The target is a YbjN domain-containing protein from Chloroflexota.

Target sequence: MIQTYFNQLEAAFAQFTAVSFVLESAIHLEPRPGNQGYVYGTVVFTDQSRFFFREYLDVAAGKIEKLMYTYHYQDAANQLLFRYDNAQHKPALLFLEHKHIGDTDIIQADAPVLSEVLLEIAQMREWV

Starting nanobody, numbered sequentially along the chain: QVQLQESGGGLVQAGGSLRLSCVASGRIDSLDNFVWFRQAPGKERKFVAAILRRLPLPAESVKGRFTISRDNAKNTVHLQMNSLKPEDTAVYYCHSHDSRYNEHYWGKGTQVTVSS

The two are predicted to dock like this:
């Protein structure tokens, strides 16, 4: 159910972003026709780094699938630190799901869960 | 000042269980996260599980076997470790970060040894 997923995602986001190393956060959840959904959100951290994510969702046979997603983390100077996405590239990658590391490196990476990406950020910044 | 004190380590056979505790004392009102790390001899310290307020975040390698929880009334964080394997042998450390002062607090560690 898309609404159950929305509720779980919103609760995890709220718990994660209520910590002292987060300055601002926002999350927006939009049901879409055909048992689809769109969610996007932002976090600004105390060191002025920023996180943005989005997920386009489909529900088929009671299962959530992420049709398209982006989980993007950048420093205070707007330089990319990492991004997970499944966007198409030119030339095409050997793998659809991938992770950018800085400006130049791309590796295969399965679609993450939002809480895992947020934990990765917190560990990278030594907030945990 | 914050002190973290771990307990509950010991020797256990593979497949067994242990429950670690970390008691926090001192100026703890501003601590909103706790982390368990472990370090095997000659290895880097590795993340095991965190609890951010009430949100548990275990490492993938221990998901389903280890459970982190928090008892705010006793200022204690627990790590329930089930289905232990020899590769879980390490010194386990409790950690907390205070973002207000950018301070890191570490316990002295508790040894967990899992025999085959």
């Amino acid at each position: 159910m898309i609404q159950t997923y929305f509720n779980q995602l919103e609760a995890a986001f709220a718990q994660f972003t209520a910590v002292s190393f987060v300055l601002e956060s926002a999350i927006h959840l939009e049901p879409r026709p055909g048992n689809q959904g769109y969610v996007y959100g932002t976090v600004v951290f105390t060191d002025q780094s920023r996180f943005f994510f989005r997920e386009y969702l489909d529900v088929a046979a009671g299962k959530i699938e992420k049709l398209m997603y982006t989980y993007h983390y950048q420093d205070a100077a707007n330089q990319l630190l990492f991004r997970y996405d499944n966007a198409q590239h030119k030339p095409a990658l050997l793998f659809l799901e991938h992770k950018h590391i800085g400006d130049t490196d791309i590796i295969q990476a399965d679609a993450p869960v939002l809480s895992e990406v947020l934990l990765e950020i917190a560990q990278m910044r030594e907030w945990v | 000042q914050v002190q973290l004190q771990e307990s509950g380590g010991g020797l256990v056979q593979a497949g067994g269980s242990l429950r670690l505790s970390c008691v926090a004392s001192g100026r703890i009102d501003s601590l909103d996260n706790f982390v368990w790390f472990r370090q095997a001899p000659g290895k880097e310290r590795k993340f095991v599980a965190a609890i951010l307020r009430r949100l548990p975040l275990p490492a993938e390698s221990v998901k389903g076997r280890f459970t982190i929880s928090r008892d705010n009334a006793k200022n204690t964080v627990h790590l329930q470790m089930n289905s232990l394997k020899p590769e879980d042998t390490a010194v386990y450390y409790c950690h907390s970060h205070d973002s207000r002062y950018n301070e890191h607090y570490w316990g002295k560690g508790t040894q967990v040894t899992v025999s085959s």

All structures and binding effects described here are predicted by computation, not measured in a lab.

## Step 1: V35I

The starting design is our first reference. Its V35, in CDR1, rests against the target's V128. What does the slightly larger side chain of V35I do?

Prediction: The edit is expected to hurt badly. No reliable bound structure emerges, perhaps because this spot has no room for an extra carbon.

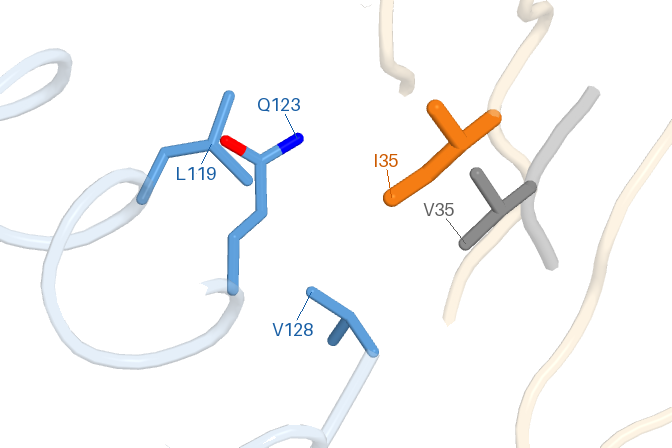
V35I near target L119, Q123 and V128, with the old side chain gray, the new one orange and target residues blue. In every panel, a dashed line is a polar contact in that particular model; the description keeps to bonds found in a majority of the models.

## Step 2: L55T

In the binder's CDR2, L55 lies against Q15 on a target helix. How does the shorter, more polar threonine of L55T fare?

Prediction: Binding is expected to suffer greatly, and the nanobody can no longer be placed with confidence. Threonine probably lacks leucine's reach and greasy surface.

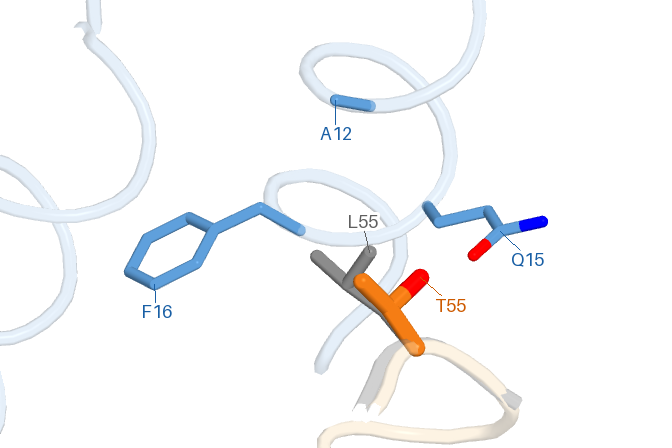
L55T overlaid on the reference complex, near target A12, Q15 and F16.

## Step 3: H104R

The binder's H104, in CDR3, touches the target's E126. What happens when H104R puts a positive charge near that acid?

Prediction: This is expected to hurt. The complex becomes uncertain, so there is no evidence of a salt bridge. The compact ring may fit better than a long, flexible chain.

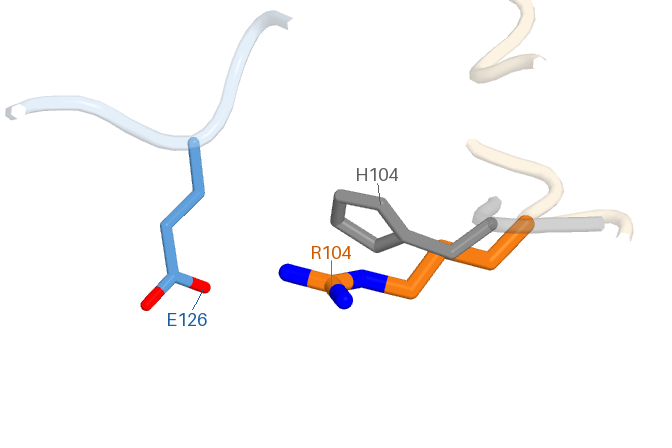
H104R overlaid on the reference complex, beside target E126.

## Step 4: S99D

Also in CDR3, S99 hydrogen-bonds to S20 and touches F21, both in a target loop. What comes of introducing an acid with S99D?

Prediction: Expect it to hurt a great deal, with no trustworthy binding arrangement. Aspartate may be too bulky here, and its charge would be costly to bury beside an aromatic ring.

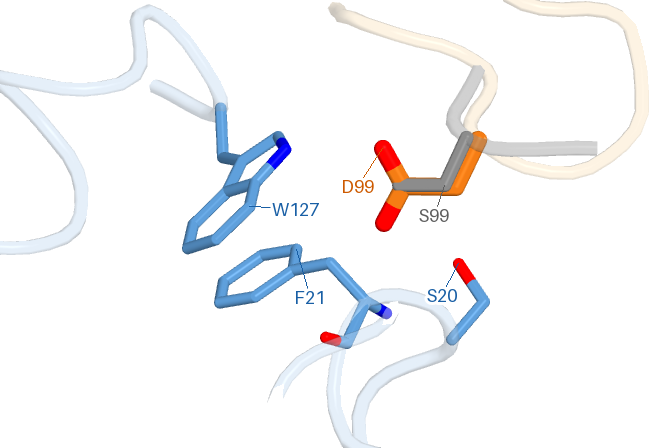
S99D overlaid on the reference complex, near target S20, F21 and W127.

## Step 5: H97Y

The CDR3 residue H97 leans on the target's W127 and hydrogen-bonds to its backbone. How does H97Y, with its larger ring, compare?

Prediction: In this reference, tyrosine is expected to hurt, leaving the bound structure in doubt. It may give up histidine's hydrogen bond without finding a good fit among the current neighbors.

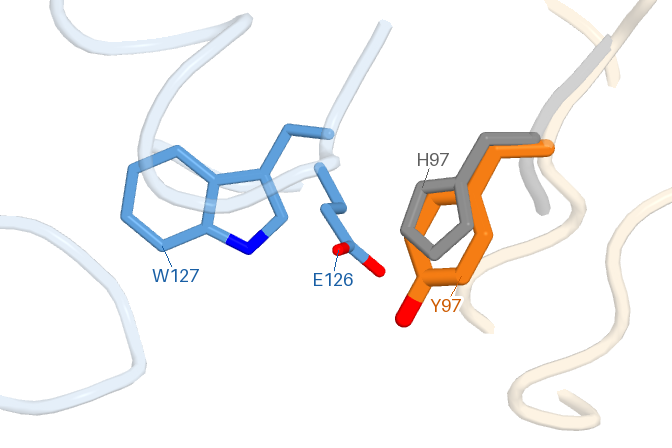
H97Y overlaid on the reference complex, near target E126 and W127.

## Step 6: D32S

In CDR1, D32 contacts the target's V19 and hydrogen-bonds to both the backbone and side chain of S20. What if D32S substitutes a small, neutral hydroxyl?

Prediction: The swap is expected to hurt severely, and no convincing complex forms. Serine is probably too short to reproduce the carboxylate's grip on the loop.

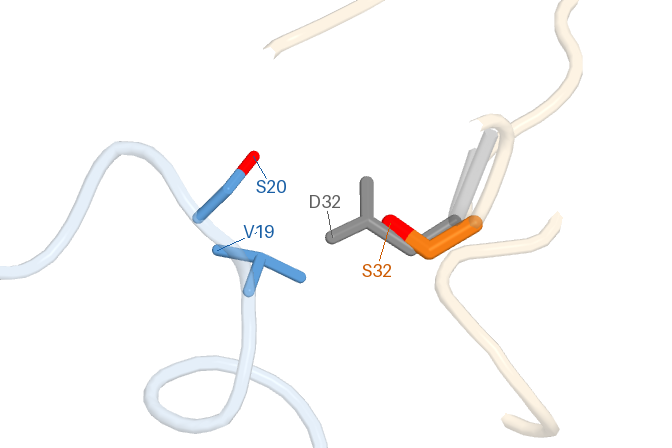
D32S overlaid on the reference complex, near target V19 and S20.

## Step 7: L55P

The binder's L55 still sits against the target's Q15. What is the effect of L55P, which stays nonpolar but stiffens the backbone?

Prediction: Proline is expected to do serious harm, with no dependable placement on the target. Like threonine, it has less reach than leucine, and it may also distort CDR2.

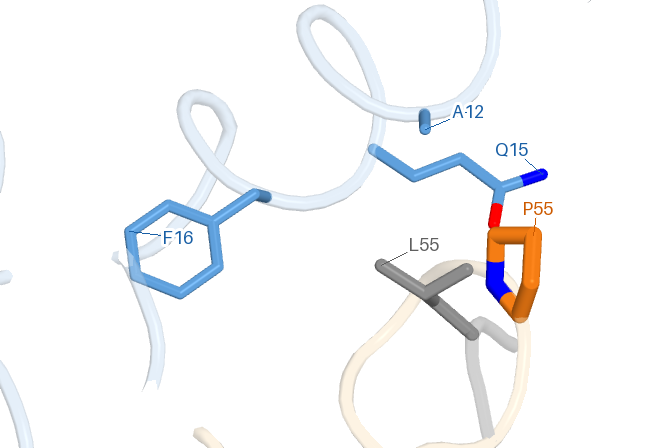
L55P overlaid on the reference complex, near target A12, Q15 and F16.

## Step 8: S99G

The binder's S99 has its hydrogen bond to target S20 and its contact with F21. What happens when S99G removes the side chain?

Prediction: This is expected to help greatly, and the variant becomes the reference. G99 bonds to S20 through its backbone. Elsewhere, the binder's framework residue F47 gains contact with target V128, while D32 loses its bond to the S20 side chain. Glycine probably lets CDR3 settle against the target loop, and a tight space would also explain the aspartate result.

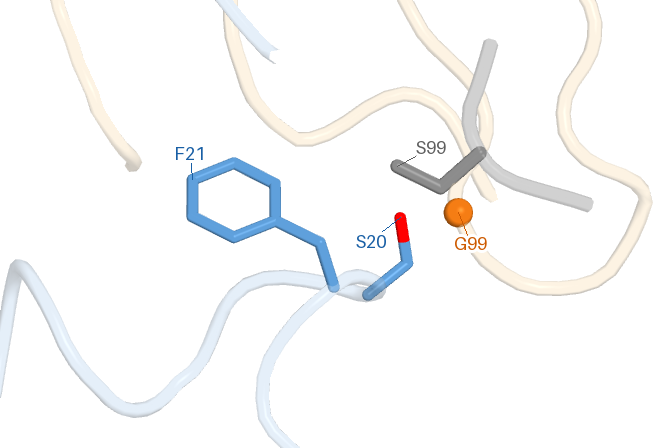
S99G beside target S20 and F21.

## Step 9: R53N

In the reference, R53 of CDR2 lies across the target's Q15 and A18. How does the short, neutral amide of R53N perform?

Prediction: It is expected to help, and it joins S99G in the new reference. N53 hydrogen-bonds to the backbones of Q15 and A18. The binder's D32 regains its bond to the S20 side chain, and its L57 now touches target F16. Asparagine seems well sized for the backbone groups exposed where the helix gives way to a loop.

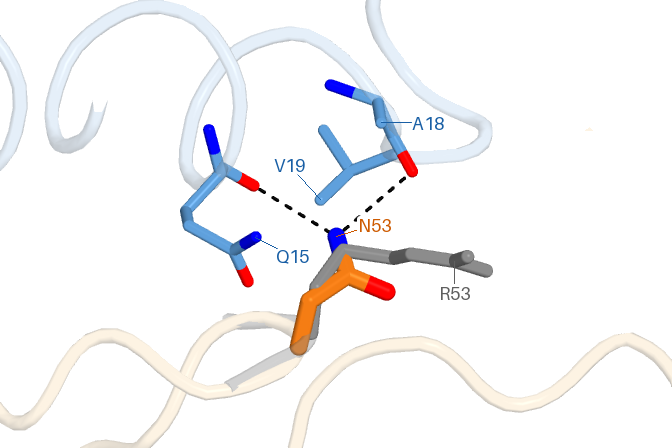
R53N near target Q15, A18 and V19.

## Step 10: L55S

The binder's L55 now covers A12, Q15 and F16 on the target helix. What does a small polar residue do here, as in L55S?

Prediction: Serine is expected to hurt sharply, yielding no credible complex. It likely leaves bare the largely nonpolar patch that leucine covers.

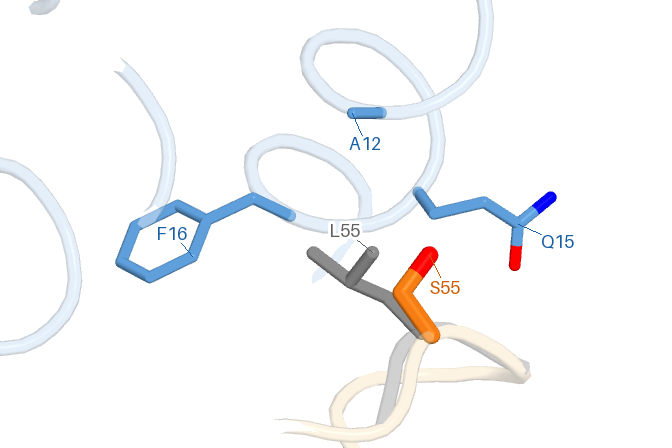
L55S overlaid on the reference complex, near target A12, Q15 and F16.

## Step 11: V35F

The binder's V35 remains in contact with target V128. What follows when V35F puts an aromatic ring there?

Prediction: The ring is expected to hurt heavily, and the binding arrangement becomes unreliable. Together with the isoleucine result, this suggests a space sized for valine.

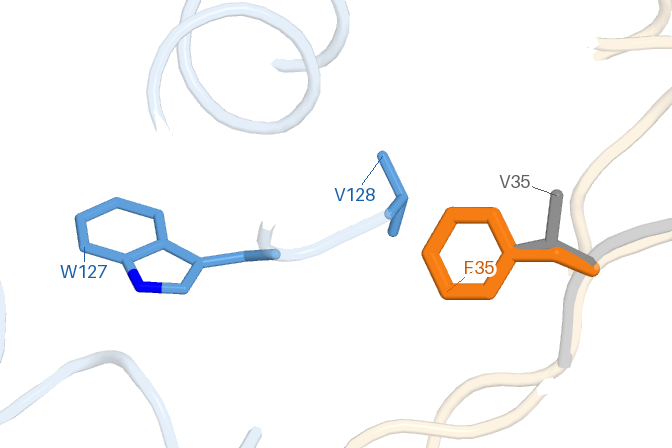
V35F overlaid on the reference complex, near target W127 and V128.

## Step 12: L52I

In CDR2, L52 nestles against the target's F16 and V19. L52I keeps the same atoms but moves the branch toward the backbone. Does that matter?

Prediction: It is expected to hurt considerably, with no well-defined complex. Since size and greasiness hardly change, shape is the likely cause.

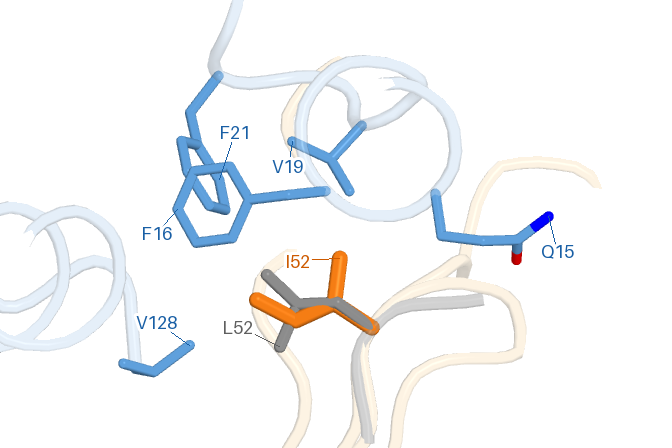
L52I overlaid on the reference complex, near target Q15, F16, V19, F21 and V128.

## Step 13: L55P

With S99G and R53N in place, the binder's L55 spans target A12, Q15 and F16. How does L55P fare in this setting?

Prediction: Once more, it is expected to hurt badly, and the nanobody's position is uncertain. Every replacement tried here is shorter than leucine, so lost coverage of the helix is a plausible common cause.

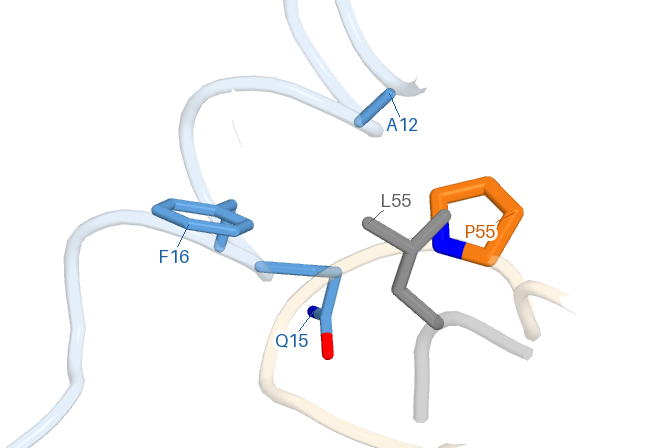
L55P overlaid on the reference complex, near target A12, Q15 and F16.

## Step 14: D32G

The binder's D32 touches target V19 and bonds to the backbone and side chain of S20. What does stripping it to glycine with D32G do?

Prediction: The loss is expected to hurt a lot, and no reliable complex remains. As with serine, the missing carboxylate probably removes an anchor on the target loop.

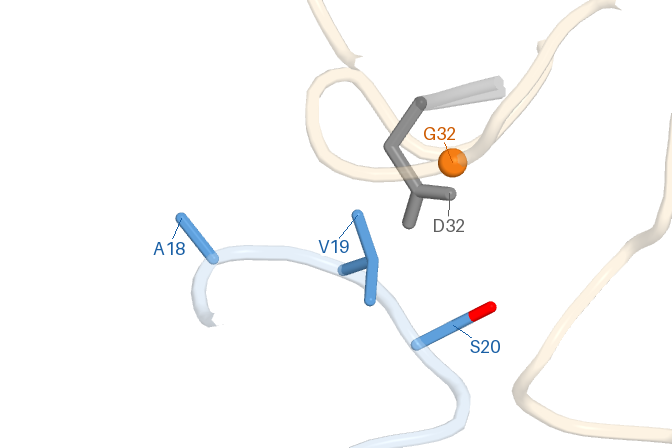
D32G overlaid on the reference complex, near target A18, V19 and S20.

## Step 15: D98Y

In CDR3, D98 only grazes the target's S20. What changes when D98Y trades its charge for a large ring?

Prediction: It is expected to make little difference, so the reference keeps D98. Y98 does rest against S20, but contact with a small polar residue probably adds little.

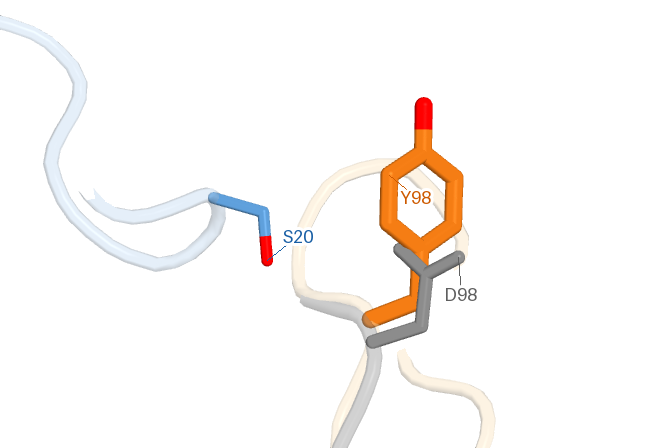
D98Y beside target S20.

## Step 16: H97Y

The binder's H97 still leans on target W127, though in this reference it has no hydrogen bond to that residue's backbone. What does H97Y do here?

Prediction: This time it is expected to help, and the edit is kept. Y97 contacts both F21 and W127 of the target. Histidine no longer has a hydrogen bond to lose, and the nearby S99G may have made room for the larger ring. However, R53N has also arrived since step 5, so neither earlier edit can be singled out for the reversal.

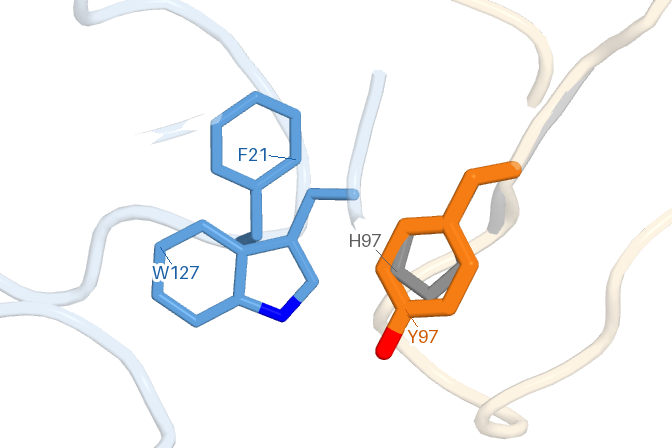
H97Y near target F21 and W127.

## The resulting design

The best design carries S99G, R53N and H97Y. It is predicted to bind far better than the start, with a confidently modelled interface.

Final sequence: QVQLQESGGGLVQAGGSLRLSCVASGRIDSLDNFVWFRQAPGKERKFVAAILNRLPLPAESVKGRFTISRDNAKNTVHLQMNSLKPEDTAVYYCHSYDGRYNEHYWGKGTQVTVSS

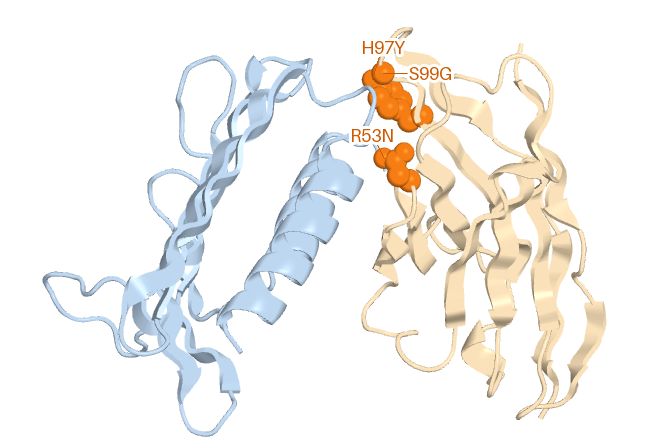
The final complex, with the target pale blue, the binder pale orange and side chains that differ from the start as orange spheres.

## What this target wants

The predictions favor closely fitted nonpolar side chains over the target's greasy surface. Keep leucine at binder position 55 for A12, Q15 and F16, leucine at 52 for F16 and V19, and valine at 35 for V128. Avoid shorter residues at 55, isoleucine at 52 and added bulk at 35.

Along the target's stretch from Q15 to S20, they favor hydrogen bonds involving backbone atoms. The binder's N53 bonds to the backbones of Q15 and A18, and its D32 to that of S20, while G99 offers its own backbone to S20. Avoid shrinking D32 or putting aspartate at 99. Tyrosine at 97 suits the target's aromatic F21 and W127, but is favored only with G99 and N53 present. Histidine is preferred to arginine at 104, and position 98 accepts either aspartate or tyrosine.

Other modelled contacts go untested. The binder's F47 touches target L119 and V128, L57 touches F16 and L119, and the R54 backbone bonds to Q15. Its K63 forms a salt bridge with target E116, while its E60 sits near that same acid, a possible source of repulsion.

Overall, the predictions favor exact fit over extra bulk or charge, and they show that an edit's value can change with the rest of the design.